The target is bS6, a protein of the small ribosomal subunit, here from candidate phyla bacteria.

Target sequence: MCVKPYELVVLLHPDLEIDVDTPIAAVEKLIKGVGGTISKRDNWGKKRLAYPVRKQQFGIYIYFEVELDPQQIRPLEAALRITEEVMRFLIVNRVVEHRKPLDTPKQKEVTAAAEPAAEEGK

Starting binder, 67 residues: SPEYYRTLYNGDKIKIGDKTYRYLYSVFNVDENGNYTDSDERRAALEAEDGTRYYVPLEELMDLLYQ

The predicted pose of the binder on its target:
Amino acid sequence: MCVKPYELVVLLHPDLEIDVDTPIAAVEKLIKGVGGTISKRDNWGKKRLAYPVRKQQFGIYIYFEVELDPQQIRPLEAALRITEEVMRFLIVNRVVEHRKPLDTPKQKEVTAAAEPAAEEGK
Amino acid sequence: SPEYYRTLYNGDKIKIGDKTYRYLYSVFNVDENGNYTDSDERRAALEAEDGTRYYVPLEELMDLLYQ
């Protein structure tokens, strides 16, 4: 049993901007509750969403670097899913940084033209 | 049952709109063109089916995966 590094992005309801530290602490408690440790926390601020979420045009993005047992990812997901302050979240495993290909053409196609697949709600 | 991309691992295939990408890894200090910068922004490196790589801010990727 060993811990592995992950990155977690959470999207908070924009009304929480007035006291963002409270929902951040709630998320930190969930991470610690599954045996995770937090090595970095970064408030990316309130941003316009690419698509409305719960009828909100904005949301607050908080970024975490965490270490936890891979077997605890599903419990963490379940806890985040039922946390009202968290509108959306994304977890990615963290690996050694890779060199990018030189002179890769930029294209907005990924972000501008996408329509998400149908999804089942909350 | 719904398909949500709640956790991604290296090599996972994801669908954004009607296009398929492979999530490679996350990076920081890289702009959308793939050049190093002094920014601390995290981006996802995605590979399109034709092998083209895109560097998408991690928060933007999350928005696209949900909607």
């Amino acid at each position: 049993m060993c811990v592995k590094p992950y990155e977690l992005v959470v999207l908070l309801h924009p009304d929480l901007e007035i006291d963002v530290d409270t929902p951040i602490a709630a998320v930190e408690k969930l991470i610690k509750g599954v045996g995770g440790t937090i090595s970095k926390r970064d408030n990316w601020g309130k941003k316009r969403l690419a698509y409305p979420v719960r009828k909100q045009q904005f949301g607050i993005y908080i970024y975490f670097e965490v270490e936890l047992d891979p077997q605890q990812i599903r419990p963490l997901e379940a806890a985040l899913r039922i946390t009202e302050e968290v509108m959306r979240f994304l977890i990615v495993n963290r690996v050694v940084e890779h060199r990018k290909p030189l002179d890769t053409p930029k294209q907005k196609e990924v972000t501008a033209a996408a329509e998400p697949a149908a999804e089942e709600g909350k | 049952s719904p398909e949500y991309y709640r956790t991604l691992y290296n090599g996972d295939k994801i669908k954004i709109g009607d296009k398929t990408y492979r999530y490679l890894y996350s990076v920081f200090n890289v702009d959308e063109n793939g050049n190093y910068t002094d920014s601390d922004e995290r981006r996802a490196a995605l590979e399109a089916e034709d092998g083209t790589r895109y560097y998408v801010p991690l928060e933007e990727l999350m928005d696209l995966l949900y909607q």

The site centres on the target's strands, including V9, W44, Y61 and the stretch from R88 to N93, with E77 and R81 on a helix nearby. All structures here are computed, and every verdict on binding comes from a predicted score for the interface, not a measurement. Each round makes swaps in the binder and compares the result with the best design so far.

Problem 1. Binder R6 lies against target F89, bonds backbone to backbone with target I91 and sits near the like charge of target R81. V30 has no steady contact. What do R6→L and V30→D do?

Solution. The pair scores below the start and is dropped. L6 keeps the F89 and I91 contacts without the repulsion, while D30 grazes the target's tail. The binder shifts and its N10 loses a hydrogen bond to target N93, but neither swap can be singled out.

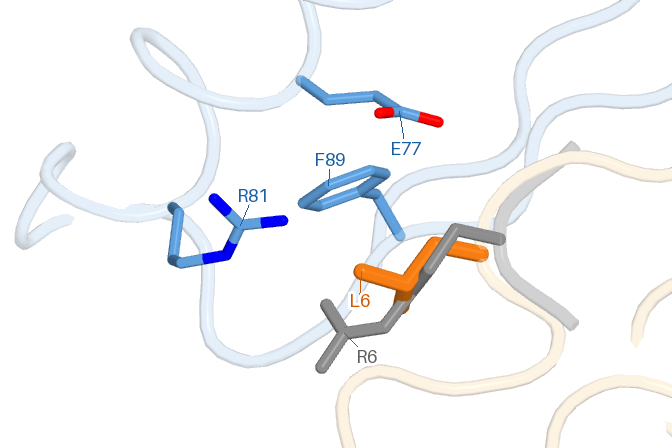
R6→L near target E77, R81 and F89, with the old side chain gray, the new one orange and target residues blue. In every panel, a dashed line is a polar contact in that particular model; the text goes by what most predictions agree on, which may be fewer bonds.

Problem 2. Two binder strand residues change: Y25 rests on target H98, and Y55 brushes target K100. How do Y25→L and Y55→F fare?

Solution. They are expected to hurt badly, and the starting design stays. No reliable pose emerges, so contacts cannot explain the loss.

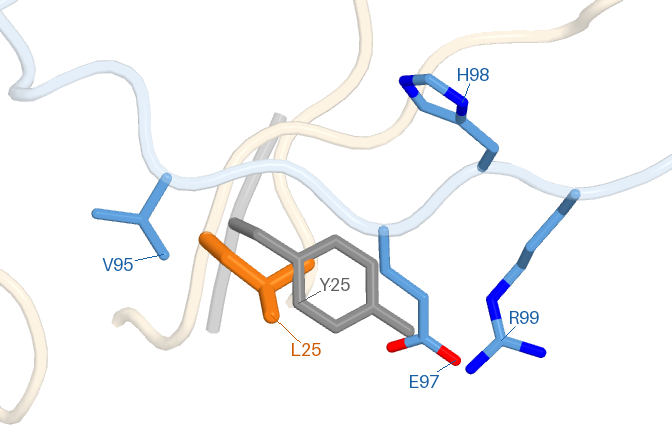
Y25→L beside target V95, E97, H98 and R99.

Problem 3. Early in the binder's helix, E59 lies against target W44, K47 and Y61 and forms a salt bridge with K47. What follows from E59→P?

Solution. It scores above the start and becomes the best design so far. P59 still meets W44 and Y61, though the salt bridge goes and the shifted binder loses hydrogen bonds elsewhere. Proline is often tolerated in a helix's first turn, and its nonpolar ring may suit these aromatic neighbours.

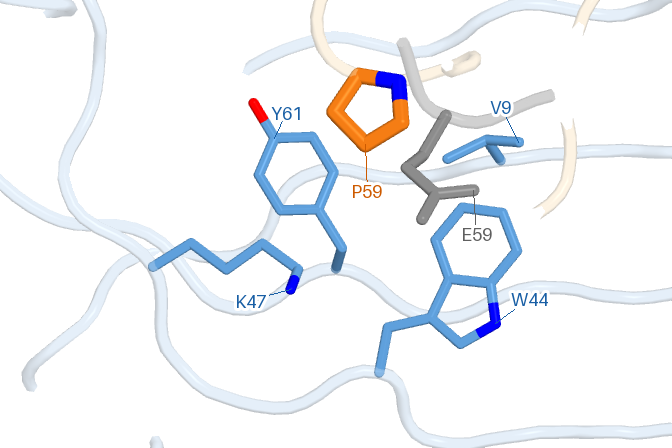
E59→P among target V9, W44, K47 and Y61.

Problem 4. Binder L8 touches target L90 and V92 and pairs its backbone with target I91 and N93. N35 grazes target K106. What about L8→I with N35→D?

Solution. Together they are expected to hurt and are set aside. I8 keeps the backbone bonds but loses V92, and D35 has no steady partner. The binder's helix also loses contact with target F89 and L90 through Y66 and L65, which may explain the drop.

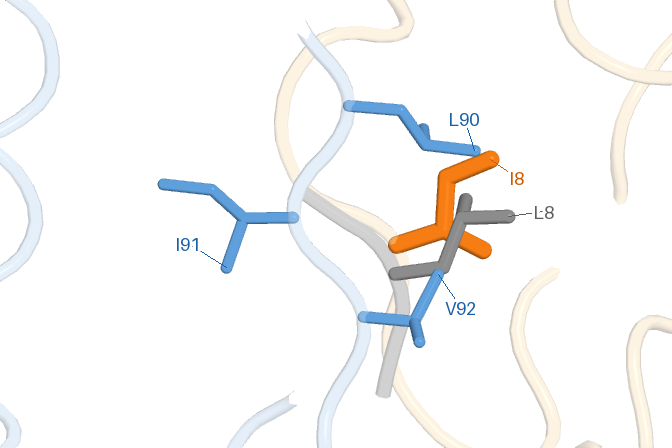
L8→I beside target L90, I91 and V92.

Problem 5. Binder E32 has no steady contact, and L61, in the helix, only brushes target L90. What happens with E32→K and L61→K?

Solution. This variant scores far below the best design so far and yields no trustworthy pose. Lysine at 61 might disturb the helix's packing, but no contacts are available to check that.

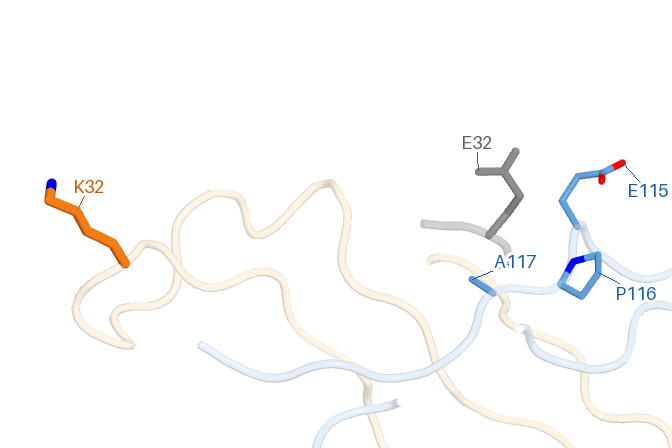
E32→K near target E115, P116 and A117, with the variant laid onto the earlier pose.

Problem 6. Binder R6 still touches target F89 and bonds to the backbone of target I91, while F28 has no steady contact. How do R6→S and F28→S compare?

Solution. The pair is expected to help, and both are carried forward. S6 keeps the old contacts and adds hydrogen bonds to target E77 and R81, while S28 stays off the target. A small hydroxyl plausibly suits these opposite charges, though its effect is not separated from that of S28.

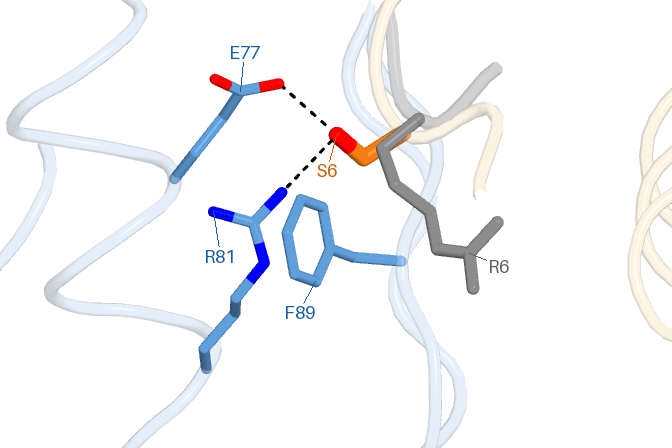
R6→S with target E77, R81 and F89.

Problem 7. Binder Y23, on a strand, covers target V92, and N29 has no steady partner. Where do Y23→E and N29→Y lead?

Solution. The design scores far below the best so far. E23 only skims target V92 and N93, Y29 grazes target A117, and the binder's S6, Y9 and N10 each lose a contact. Trading an aromatic ring for a charge beside valine is a plausible cause, but Y29 may contribute.

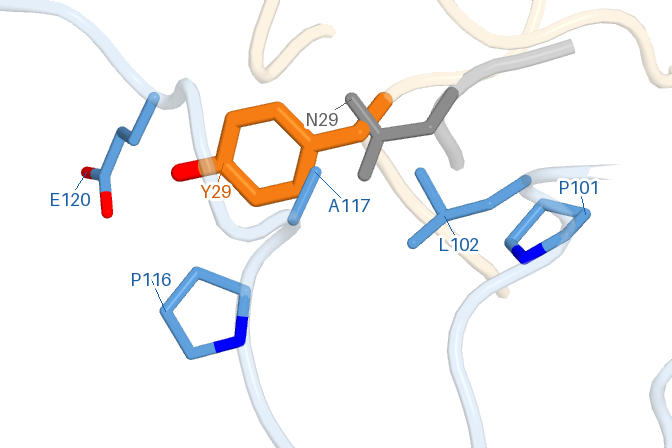
N29→Y near target P101, L102, P116, A117 and E120.

Problem 8. Near the end of the binder's helix, Y66 lies along target R88 and hydrogen-bonds to the backbone of target F89. What does Y66→F do?

Solution. It scores about level and is not kept. F66 retains the R88 contact without the hydrogen bond, suggesting that the hydroxyl adds little.

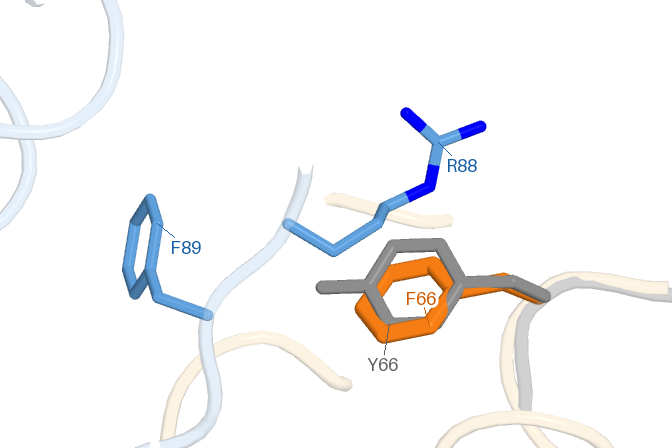
Y66→F beside target R88 and F89, with the old binder laid onto the new pose.

Problem 9. Binder N10 touches target V95 and bonds through its backbone to target N93. Y66 still meets target R88 and F89. What if N10→T accompanies Y66→F?

Solution. This combination scores above the best design so far and replaces it. T10 gives up V95 but adds a second hydrogen bond to N93, and F66 stays on R88. Since Y66→F alone changed little, threonine probably supplies the gain, perhaps because its short side chain places a hydroxyl well for N93.

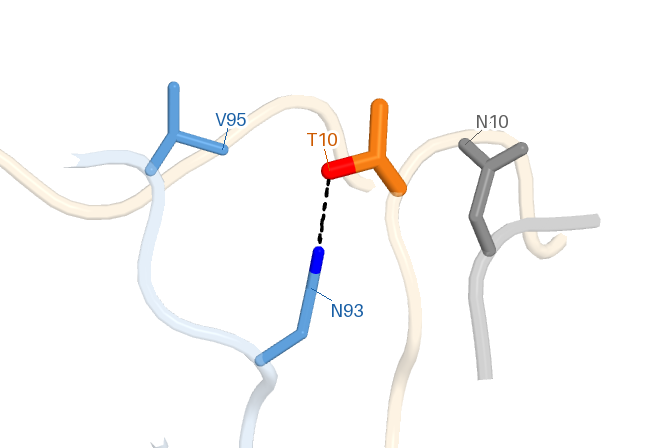
N10→T beside target N93 and V95.

Problem 10. Near the binder's N-terminus, Y4 has no steady contact and Y5 brushes target L90. What comes of Y4→V and Y5→D?

Solution. Predicted binding hardly moves, and neither is kept. V4 stays clear, D5 approaches the like charge of target E77, and binder F66 gains contact with L90. These effects may be small or may cancel.

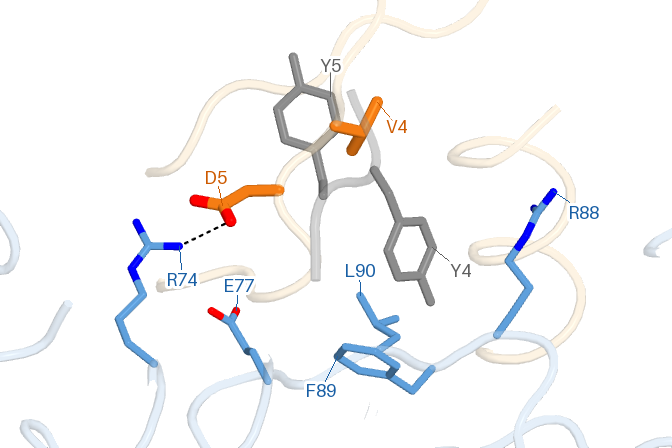
Y5→D and Y4→V near target R74, E77, R88, F89 and L90.

Problem 11. Binder S26 hydrogen-bonds to target E7, while Y55 now has no steady contact. How do these strand positions take S26→H and Y55→W?

Solution. A large loss is expected, so both are discarded. H26 presses on target E7 and V92 without the hydrogen bond, and W55 finds no partner. Binder S6 loses its hold on target E77, F89 and I91. Either bulkier side chain could have pushed the binder out of place.

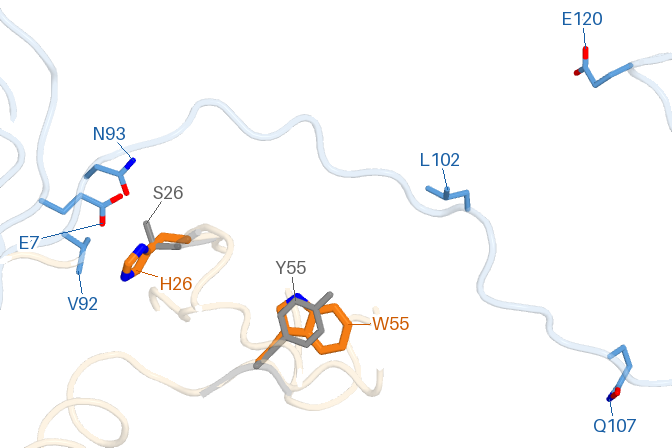
S26→H and Y55→W with target E7, V92, N93, L102, Q107 and E120.

Problem 12. Binder loop residues Y4 and N33 have no steady target contacts. What is the effect of Y4→D and N33→Q?

Solution. The variant scores much the same and is not adopted. Both new residues also stay off the target, which probably explains it.

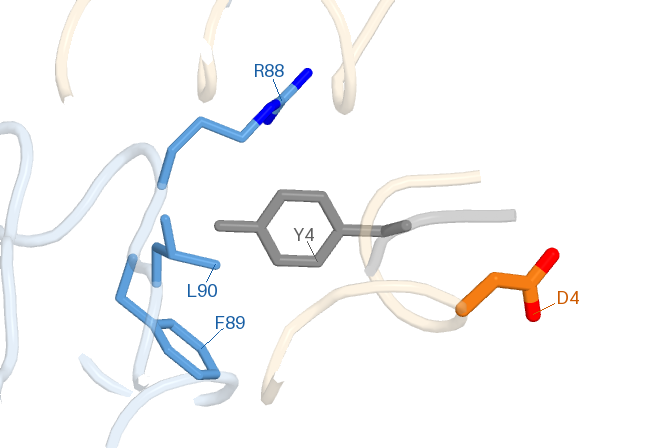
Y4→D near target R88, F89 and L90.

Problem 13. Binder Y36, in a loop, has no lasting partner on the target. How does Y36→L fare?

Solution. It is expected neither to help nor to hurt, and Y36 stays. The pose shifts, but leucine makes no steady contact either.

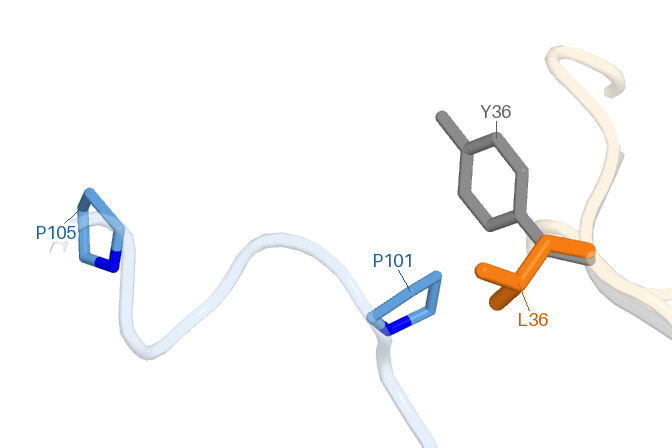
Y36→L near target P101 and P105.

Problem 14. Binder R42 forms a salt bridge with target E7, lies on target W44 and Y63, hydrogen-bonds to Y63 and sits near the like charge of target R94. L61 brushes target L90. What do R42→Y and L61→P bring?

Solution. They score far below the best design so far. Y42 keeps the aromatic contacts and bonds to target K40 and E65, but the salt bridge is gone. P61 leaves the target, and binder P59 and D63 each lose a contact. The missing charge could be responsible, as could a second proline deeper in the helix.

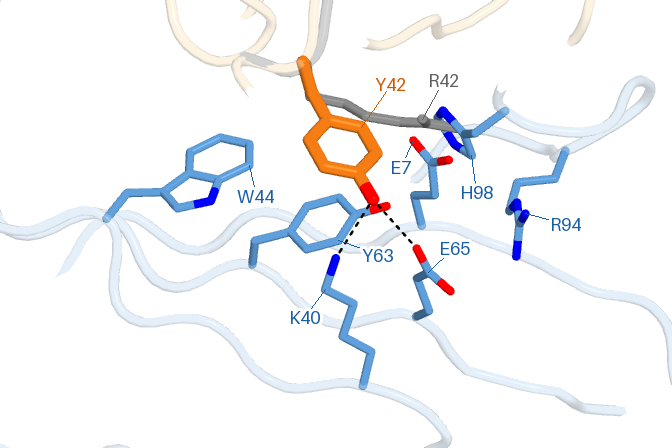
R42→Y among target E7, K40, W44, Y63, E65, R94 and H98.

Problem 15. In the binder's helix, M62 nestles among target V9, Y61, R88, F89 and L90, while D63 touches target A50 and bonds to its backbone. What about M62→Q with D63→V?

Solution. These swaps are expected to hurt and are dropped. Q62 bonds to the backbone of V9 but no longer packs against V9 or Y61. V63 trades A50 for target Y51. A polar amide in a largely nonpolar pocket and the lost A50 bond are both plausible costs.

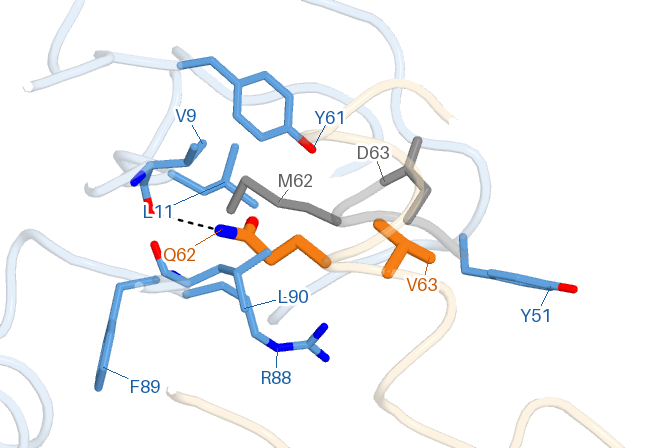
M62→Q and D63→V with target V9, L11, Y51, Y61, R88, F89 and L90.

Problem 16. Binder S6 hydrogen-bonds to target E77 and R81 and meets target F89 and I91. F66 lies along target R88. How do S6→Y and F66→Y compare?

Solution. They score roughly even with the best design so far, which stands. Y6 lies against E77 and R81 instead of bonding to them, and Y66 regains the bond to the F89 backbone. Packing may substitute for serine's hydrogen bonds.

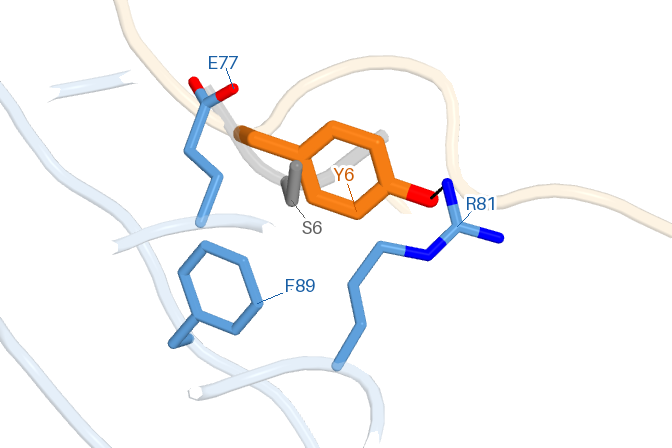
S6→Y with target E77, R81 and F89.

Problem 17. Binder L8 now touches target L90 and pairs its backbone with target I91 and N93. What does L8→I do alone?

Solution. No real change is predicted, and L8 stays. I8 keeps L90 and I91 but loses the N93 bond. The drop in round 4 may therefore have come from N35→D or from the different design it was tried in.

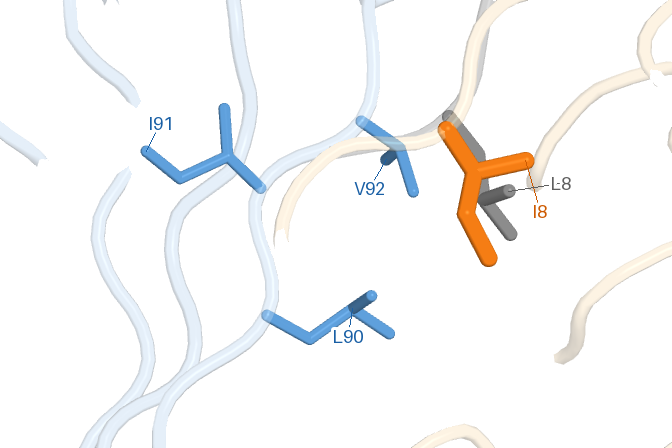
L8→I next to target L90, I91 and V92.

The overall best design comes from round 9 and carries R6→S, N10→T, F28→S, E59→P and Y66→F. It scores far above the start, with a confidently predicted interface.

Final sequence: SPEYYSTLYTGDKIKIGDKTYRYLYSVSNVDENGNYTDSDERRAALEAEDGTRYYVPLPELMDLLFQ

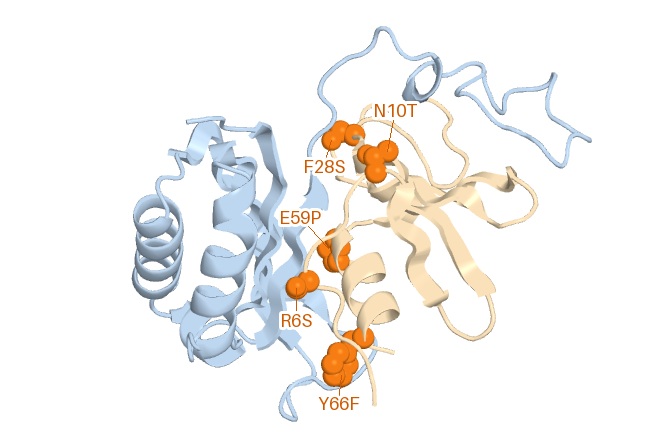
The final complex, with the target pale blue, the binder pale orange and side chains that differ from the start as orange spheres.

For this target, the predictions favor a binder whose residues 6 to 10 pair their backbone with target I91 and N93. Threonine suits binder position 10, and leucine or isoleucine fits 8. At 6, serine or tyrosine can meet target E77 and R81.

They also favor a largely nonpolar helix face, with binder L58, P59, M62 and L65 covering target V9, W44, Y61 and L90. Either phenylalanine or tyrosine serves at 66, against target R88. Around this core, the best design keeps binder Y23 on target V92, binder S26 and R42 bonded to target E7, and binder D63 bonded to target A50.

The predictions argue against charge at binder position 23, bulk at 26, losing arginine at 42, lysine or proline at 61, a polar residue at 62, and replacing the tyrosines at 25 and 55. Each warning comes from paired swaps and is therefore tentative. Swaps at binder positions 4, 33 and 36, off the interface, offer no predicted gain.